# Side-chain substitutions in a minibinder against a Paenibacillus DUF4258 protein

The starting design was an 88-residue helical minibinder that lay with its third helix against the target, a DUF4258 domain-containing protein from Paenibacillus.

Target sequence: MDELANSGVKYNPNDVVAVTRNADGKLVWIENGNSQAGLNHILNHADDFAAKGISQGQLPEFITKAVSGGKIVGYQGKGTGRPIYEVSFNGQTQRVAITTGNNGFIVGANPVSIK

Starting binder sequence: MTRRQRRTIRTFRRFAQKIKNIAKELKELGSYKGARLARDLKREYRRFVRRLKRYMGPDSADYVEELKQLFYSIEDSGNKRIYDIRNQ

Predicted structure:
């Protein structure tokens, strides 16, 4: 069953790469998108992710694991708009900042260095 | 620290403050104007990262990381505003 189709959100069915729920039970999802939003935008950071041991092909899995099972350890910007998730991936602790549209669309993500 | 490195760090602080000020303007401006400001900063940001690496060498890493996180936060804030407006 396609939970997105039943949710009423505006989305591109042929472009969906991954779907999950966050810790609050809200649907979040990744589309291929374009250079400004979605996986193609996140791929602008592919070298940064690779430097942390996260390959380009692993990004949908990594990002969905972060939003569904990660721990929010901080925020970037004002308020709660851009959470930083901490999650174990490939045997390593990783941090990732994730930007989500109001409806659950994953707009962007980039890795964050651990101090 | 060399004189050039000190000057580069001062310029970095001014640019970081410029990015923070634009973030404030994005909250006060319409989403399309804010997104355009963020895009225009992308070229300036990339040029400044190259300047940091050139003049600071390995010592640039923490400054580059700080600038990178600040810029990506602003870029995605603008992209989110455009997305949310188009998909209300």
């Amino acid at each position: 069953m396609d939970e997105l189709a039943n949710s009423g959100v505006k989305y591109n069915p042929n472009d969906v790469v991954a779907v999950t729920r966050n810790a609050d039970g809200k649907l979040v999802w990744i589309e291929n998108g374009n250079s400004q939003a979605g996986l193609n935008h996140i791929l602008n950071h592919a070298d940064d992710f690779a430097a942390k041991g996260i390959s380009q092909g692993q990004l949908p899995e990594f990002i969905t694991k972060a939003v569904s099972g990660g721990k929010i350890v901080g925020y970037q910007g004002k308020g709660t708009g851009r959470p930083i998730y901490e999650v174990s991936f490939n045997g390593q602790t990783q941090r990732v900042a994730i930007t989500t549209g109001n409806n659950g669309f994953i707009v962007g993500a980039n890795p964050v260095s651990i101090k | 620290m060399t004189r050039r490195q000190r000057r580069t760090i001062r310029t970095f602080r001014r640019f970081a403050q410029k990015i923070k000020n634009i973030a404030k303007e994005l909250k006060e401006l319409g989403s399309y104007k804010g997104a355009r400001l963020a895009r225009d900063l992308k070229r300036e940001y990339r040029r400044f990262v190259r300047r940091l690496k050139r003049y600071m060498g390995p010592d640039s890493a923490d400054y580059v990381e700080e600038l990178k996180q600040l810029f990506y936060s602003i870029e995605d804030s603008g992209n989110k505003r455009i997305y949310d407006i188009r998909n209300q």

Binder residues Glu65, Lys68, Gln69 and Tyr72 met the target around His45, Asp48, Gln76 and Asn110 to Ser113. Further along the helix, Asp76, Asn79, Lys80, Tyr83 and Asp84 faced the target's Gln36, His41, Arg82 and Thr99 to Phe105, while Arg86 and Asn87 reached its Lys10.

All structures and outcomes were computed, and none was measured. Each variant was made from, and compared with, the best design so far, called the working design.

## Lys80Arg and Arg86His

Lys80Arg with Arg86His was predicted to make a far worse binder. Arginine kept the lysine's packing on target Thr99 and hydrogen bonds to Asn102 and the Thr100 backbone, and also reached Val107. His86 lost the backbone hydrogen bond to target Lys10, and binder Asp84 and Asn87 lost packing. Either substitution could have been responsible.

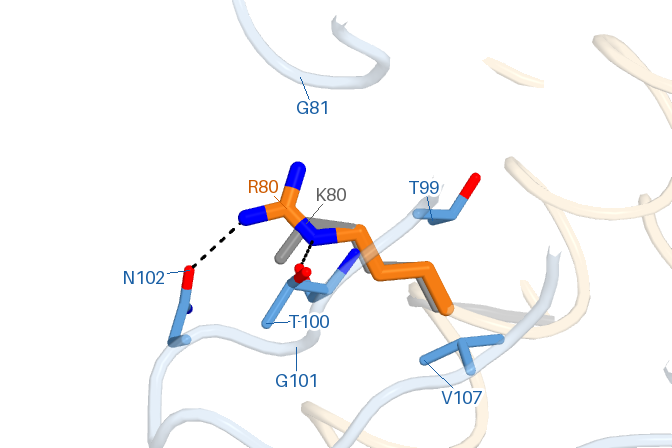
Lys80Arg near target Thr99, Thr100, Asn102 and Val107, with the old side chain gray, the new one orange and target residues blue. Only one of the repeated predictions is pictured each time, with dashes for its possible hydrogen bonds; the text counts only contacts that most of the models share.

## Gln69Val

Compared with the working design, Gln69Val produced looser predicted binding. Glutamine had hydrogen-bonded to target Gln76, Asn110 and the Pro111 backbone, whereas valine only packed against Gln76. A short hydrocarbon side chain cannot replace an amide's hydrogen bonds, which probably explained the decline.

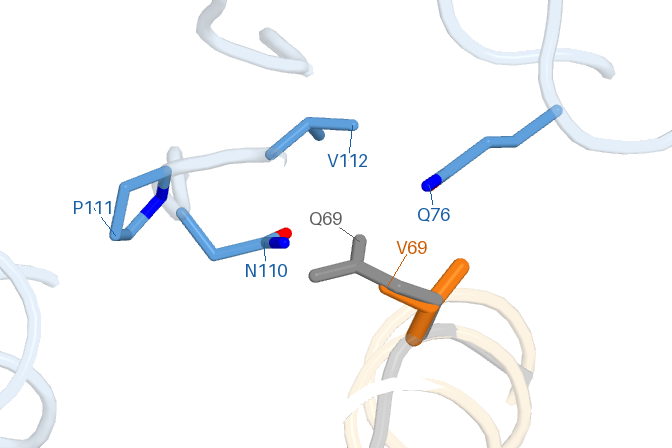
Gln69Val beside target Gln76, Asn110 and Pro111.

## Lys68Arg and Asn87Met

Lys68Arg with Asn87Met was a large predicted regression. Arg68 preserved the salt bridge to target Asp48, and Met87 still packed on target Lys10. Binder Glu75 gained packing on target His41, but Tyr83 and Asp84 lost theirs on target Gly101, and Arg86 lost its bond to Lys10. The cost may have lain in these indirect changes.

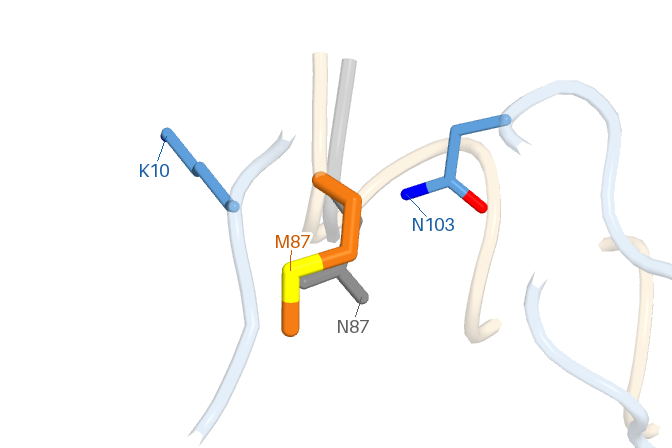
Asn87Met beside target Lys10 and Asn103.

## Lys80Leu

Lys80Leu was expected to bind far worse, and the complex could no longer be modelled with confidence. Lysine had laid its hydrocarbon stem against target Thr99 while its amine bonded to Thr100 and Asn102. Leucine offers only hydrocarbon, suggesting that the polar tip mattered.

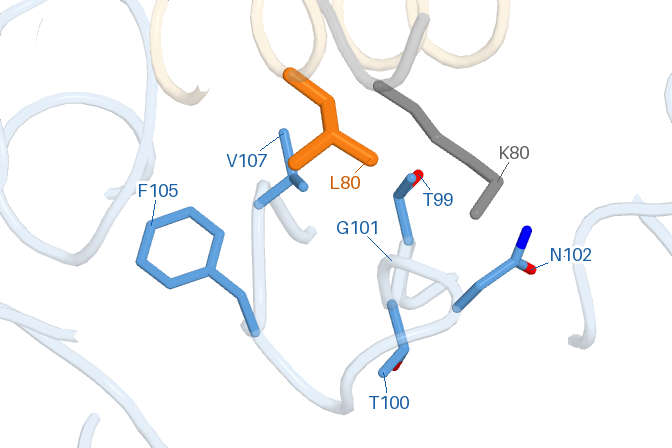
Lys80Leu near target Thr99, Thr100 and Asn102.

## Asp76Tyr

Asp76Tyr gave much looser predicted binding and no reliable placement of the binder. Aspartate had formed a salt bridge with target Arg82 and hydrogen bonds with His41 and Thr99. A bulky, neutral ring removed the charge and probably crowded this polar site.

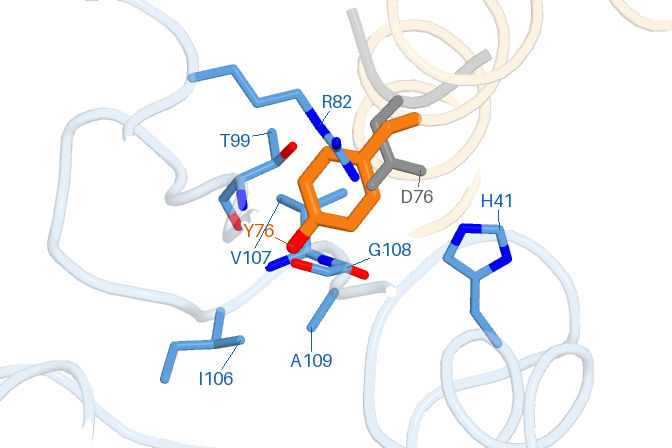
Asp76Tyr, overlaid on the earlier design's pose, among target His41, Arg82 and Thr99.

## Gln69Ile and Tyr83Met

Gln69Ile with Tyr83Met fell far behind the working design in prediction. Like valine, isoleucine traded the glutamine's hydrogen bonds for packing on target Gln76. Methionine kept the tyrosine's contact with target Phe105 and reached Ala37, but gave up Gly101 and the hydrogen bond to Asn103. Binder Lys80 also lost its bond to target Thr100. The share due to Tyr83Met was not isolated.

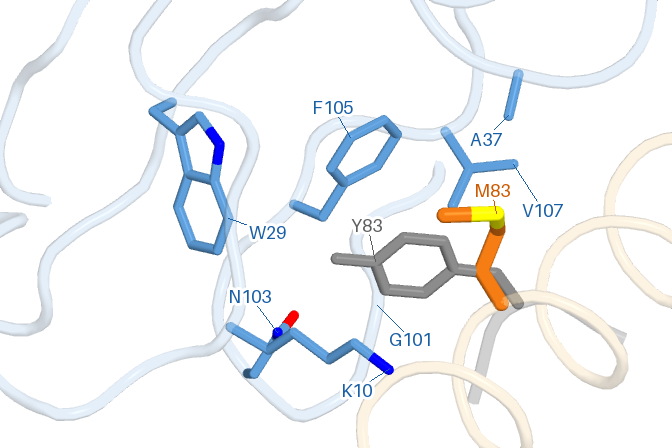
Tyr83Met near target Ala37, Gly101, Asn103 and Phe105.

## Tyr72Glu

Tyr72Glu was modelled as a far worse binder, with an uncertain position on the target. The tyrosine had packed against target His45 and Asn110. Glutamate lacks that broad surface, and its charge may have been repelled by target Asp48 nearby.

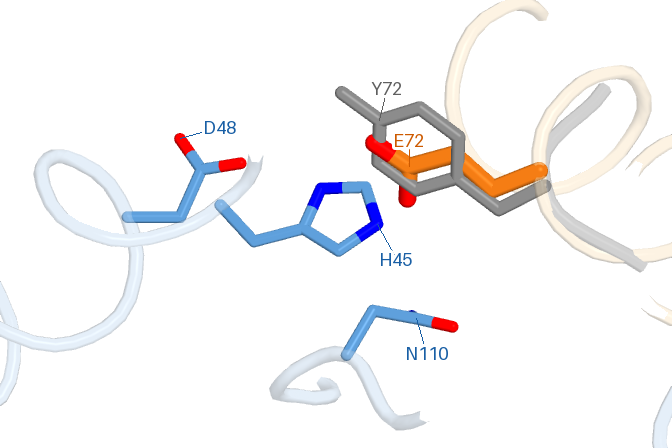
Tyr72Glu beside target His45, Asp48 and Asn110.

## Glu66Asp and Asn79Phe

Glu66Asp with Asn79Phe produced tighter predicted binding, and both were carried forward. Position 66 made no steady target contact in either form. Phe79 gave up the asparagine's hydrogen bond to the target Gln36 backbone but packed on both Gln36 and His41, and binder Glu25 gained a hydrogen bond to Gln36.

The gain came despite the loss of binder Lys68's salt bridge and of hydrogen bonds from Glu65 to target Ser113 and from Asp76 to target Thr99. The ring's wider packing was a plausible cause, although neither substitution was tested alone.

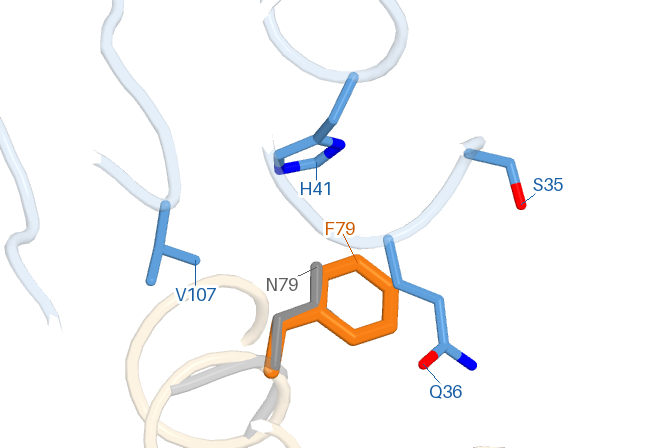
Asn79Phe beside target Gln36 and His41.

## Ala23Arg and Val64Ile

Ala23Arg with Val64Ile was a large predicted step back and yielded no dependable complex. Neither original residue, in the first and third helices respectively, had steadily touched the target, so contacts did not explain the result. Larger side chains may have disturbed the binder's own packing.

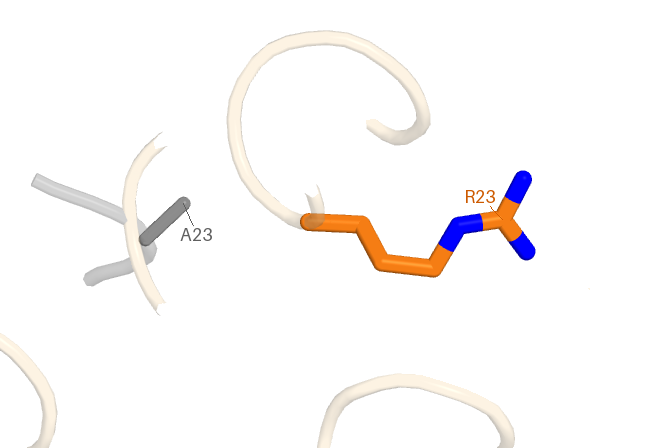
Ala23Arg, overlaid on the earlier design's pose, with no target residue close enough to draw.

## Tyr72His and Glu75Pro

Tyr72His with Glu75Pro was predicted to bind far worse and could not be placed confidently. Histidine offered a smaller ring to target His45 and Asn110. Glu75 had only grazed target His41, but proline lacks the backbone amide hydrogen that a helix needs and may have distorted the binding helix.

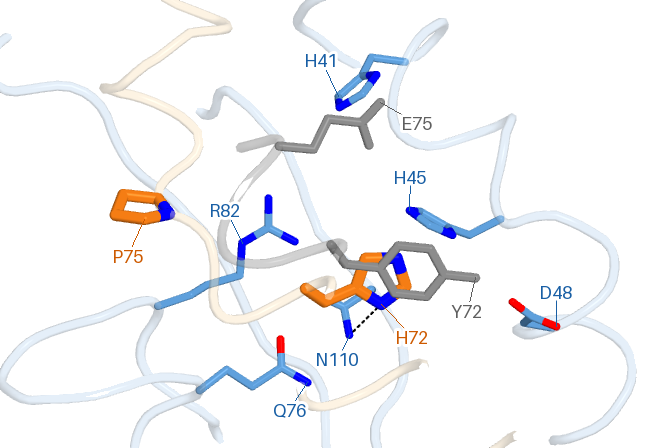
Tyr72His and Glu75Pro near target His41, His45 and Asn110.

## Asp62Ser and Lys80Phe

Relative to the working design, Asp62Ser with Lys80Phe gave much looser predicted binding and left the binder's position unresolved. Asp62 had no steady target contact. Phenylalanine, like leucine, could not supply the lysine's hydrogen bonds to target Thr100 and Asn102, making it the likelier cause.

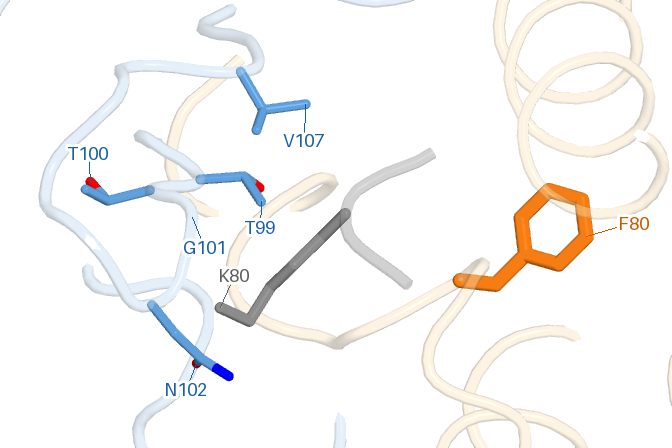
Lys80Phe, overlaid on the earlier design's pose, near target Thr99, Thr100 and Asn102.

## Asp62Gln and Phe79Gly

Asp62Gln with Phe79Gly was a large computed regression. Position 62 still made no steady contact, while glycine only brushed target Gln36, Ala37 and Val107. The binder shifted, gaining some contacts but losing the Glu25 hydrogen bond and the packing of Asp76 on target Arg82 and Lys80 on target Thr99. Removing the ring probably cost both contact surface and helix stability.

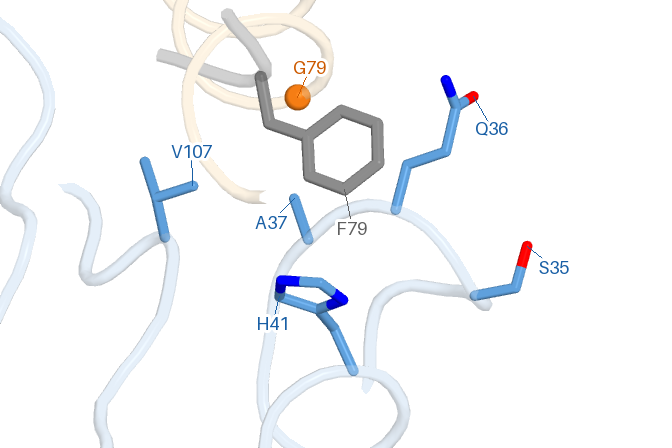
Phe79Gly near target Gln36, Ala37, His41 and Val107.

## Phe48Leu

Phe48Leu was predicted to make a better binder and was carried forward. Neither residue at this second-helix position steadily touched the target, but binder Ser73 gained packing on target Gln76. The benefit was presumably indirect, perhaps through an adjustment in how the binder's helices fitted together.

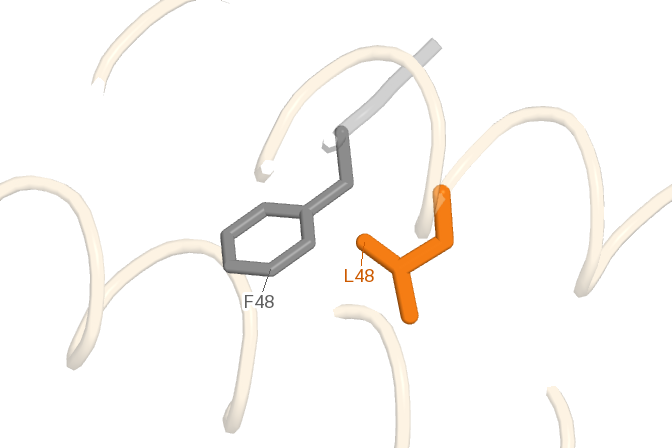
Phe48Leu, with the old binder overlaid on the new pose and no target residue close enough to draw.

## Glu25Leu and Lys80Tyr

Glu25Leu with Lys80Tyr produced much looser predicted binding, without a trustworthy pose. Leucine could not keep the glutamate's hydrogen bond to target Gln36. Tyrosine has a polar tip, but its rigid, uncharged ring probably could not follow the lysine's path to target Thr100 and Asn102.

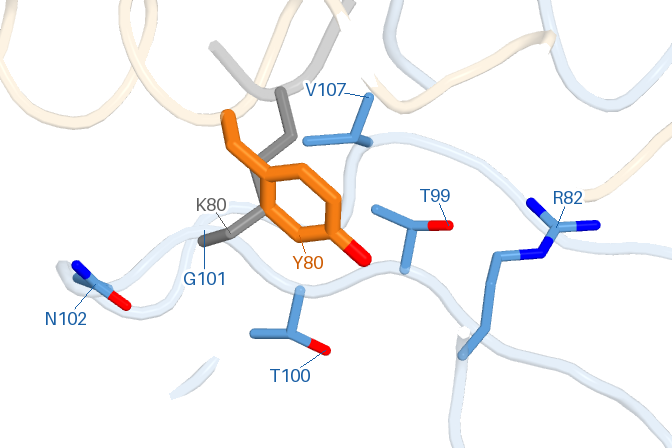
Lys80Tyr near target Thr99, Thr100 and Asn102.

## Phe79Ile

Phe79Ile left predicted binding about unchanged, and the working design kept phenylalanine. Isoleucine still packed on target Gln36 and exchanged His41 for Val107, suggesting that hydrophobic bulk mattered here more than aromaticity. The contacts of binder Glu25 and Ser73 disappeared at no evident cost.

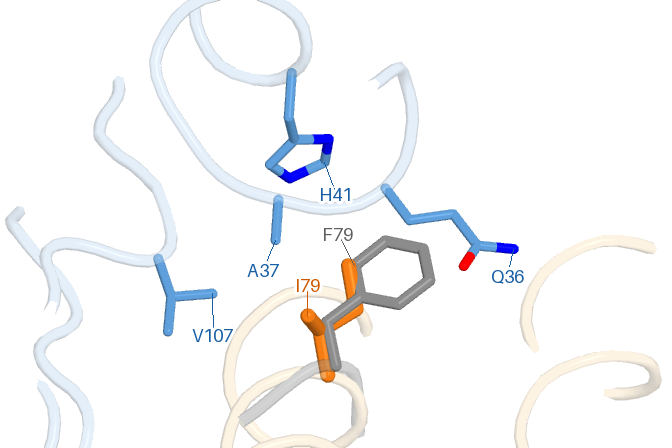
Phe79Ile among target Gln36, His41 and Val107.

## Lys20Leu

Lys20Leu, in the first helix, was expected to bind far worse. Lysine had made no steady contact, whereas leucine packed on target Lys78, and binder Glu65 regained its contacts with target Ser113. Binder Glu25 lost its hydrogen bond, but that had been tolerated with Phe79Ile, so the contacts did not account for the decline.

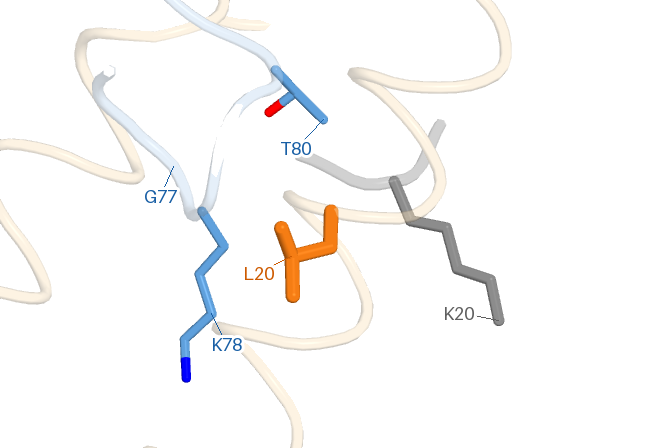
Lys20Leu near target Gly77, Lys78 and Thr80, with the old binder overlaid on the new pose.

## Leu26Ile

Leu26Ile gave much looser predicted binding than the working design. Neither side chain steadily touched the target. Binder Glu65 and Lys68 recovered contacts with target Ser113 and Asp48, while Glu25 lost its bond to target Gln36. These changes offered no clear explanation, though isoleucine's branching near the backbone may have fitted the first helix poorly.

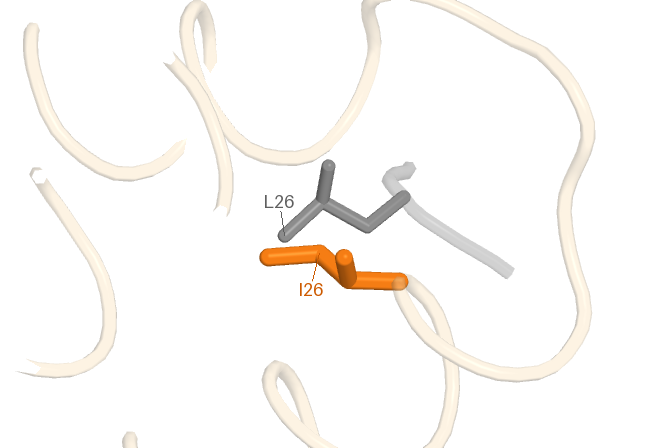
Leu26Ile, with the old binder overlaid on the new pose and no target residue close enough to draw.

## The final design and what the target favored

The best design carried Phe48Leu, Glu66Asp and Asn79Phe. It was predicted to bind far better than the starting design, with a confidently modelled interface.

Final binder sequence: MTRRQRRTIRTFRRFAQKIKNIAKELKELGSYKGARLARDLKREYRRLVRRLKRYMGPDSADYVEDLKQLFYSIEDSGFKRIYDIRNQ

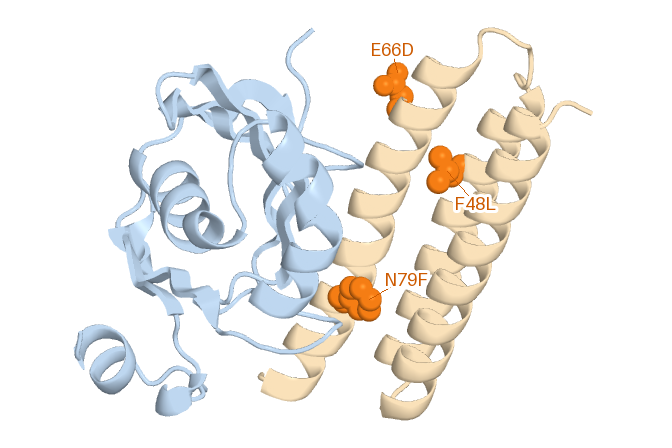
The final complex, with the target pale blue, the binder pale orange and side chains that differ from the start as orange spheres.

The predictions favored a third helix that combined well-placed polar groups with broad packing. Single substitutions supported an amide at binder position 69 for target Gln76 and Asn110, tyrosine at 72 for His45 and Asn110, a small acid at 76 for Arg82 and His41, and lysine at 80 for Thr99, Thr100 and Asn102. Position 79 suited a large hydrophobic side chain, phenylalanine or isoleucine, against target Gln36. Binder Tyr83 and Asp84 held the target's Gly101 to Phe105 stretch, and Arg86 and Asn87 met its Lys10, although none was tested alone.

The predictions argued against hydrophobic replacements at 69, 76 and 80 and, less directly, against proline or glycine within the binding helix. Additional contacts did not guarantee a gain, and positions outside the interface also mattered: leucine was favored at 48 and 26, and lysine at 20.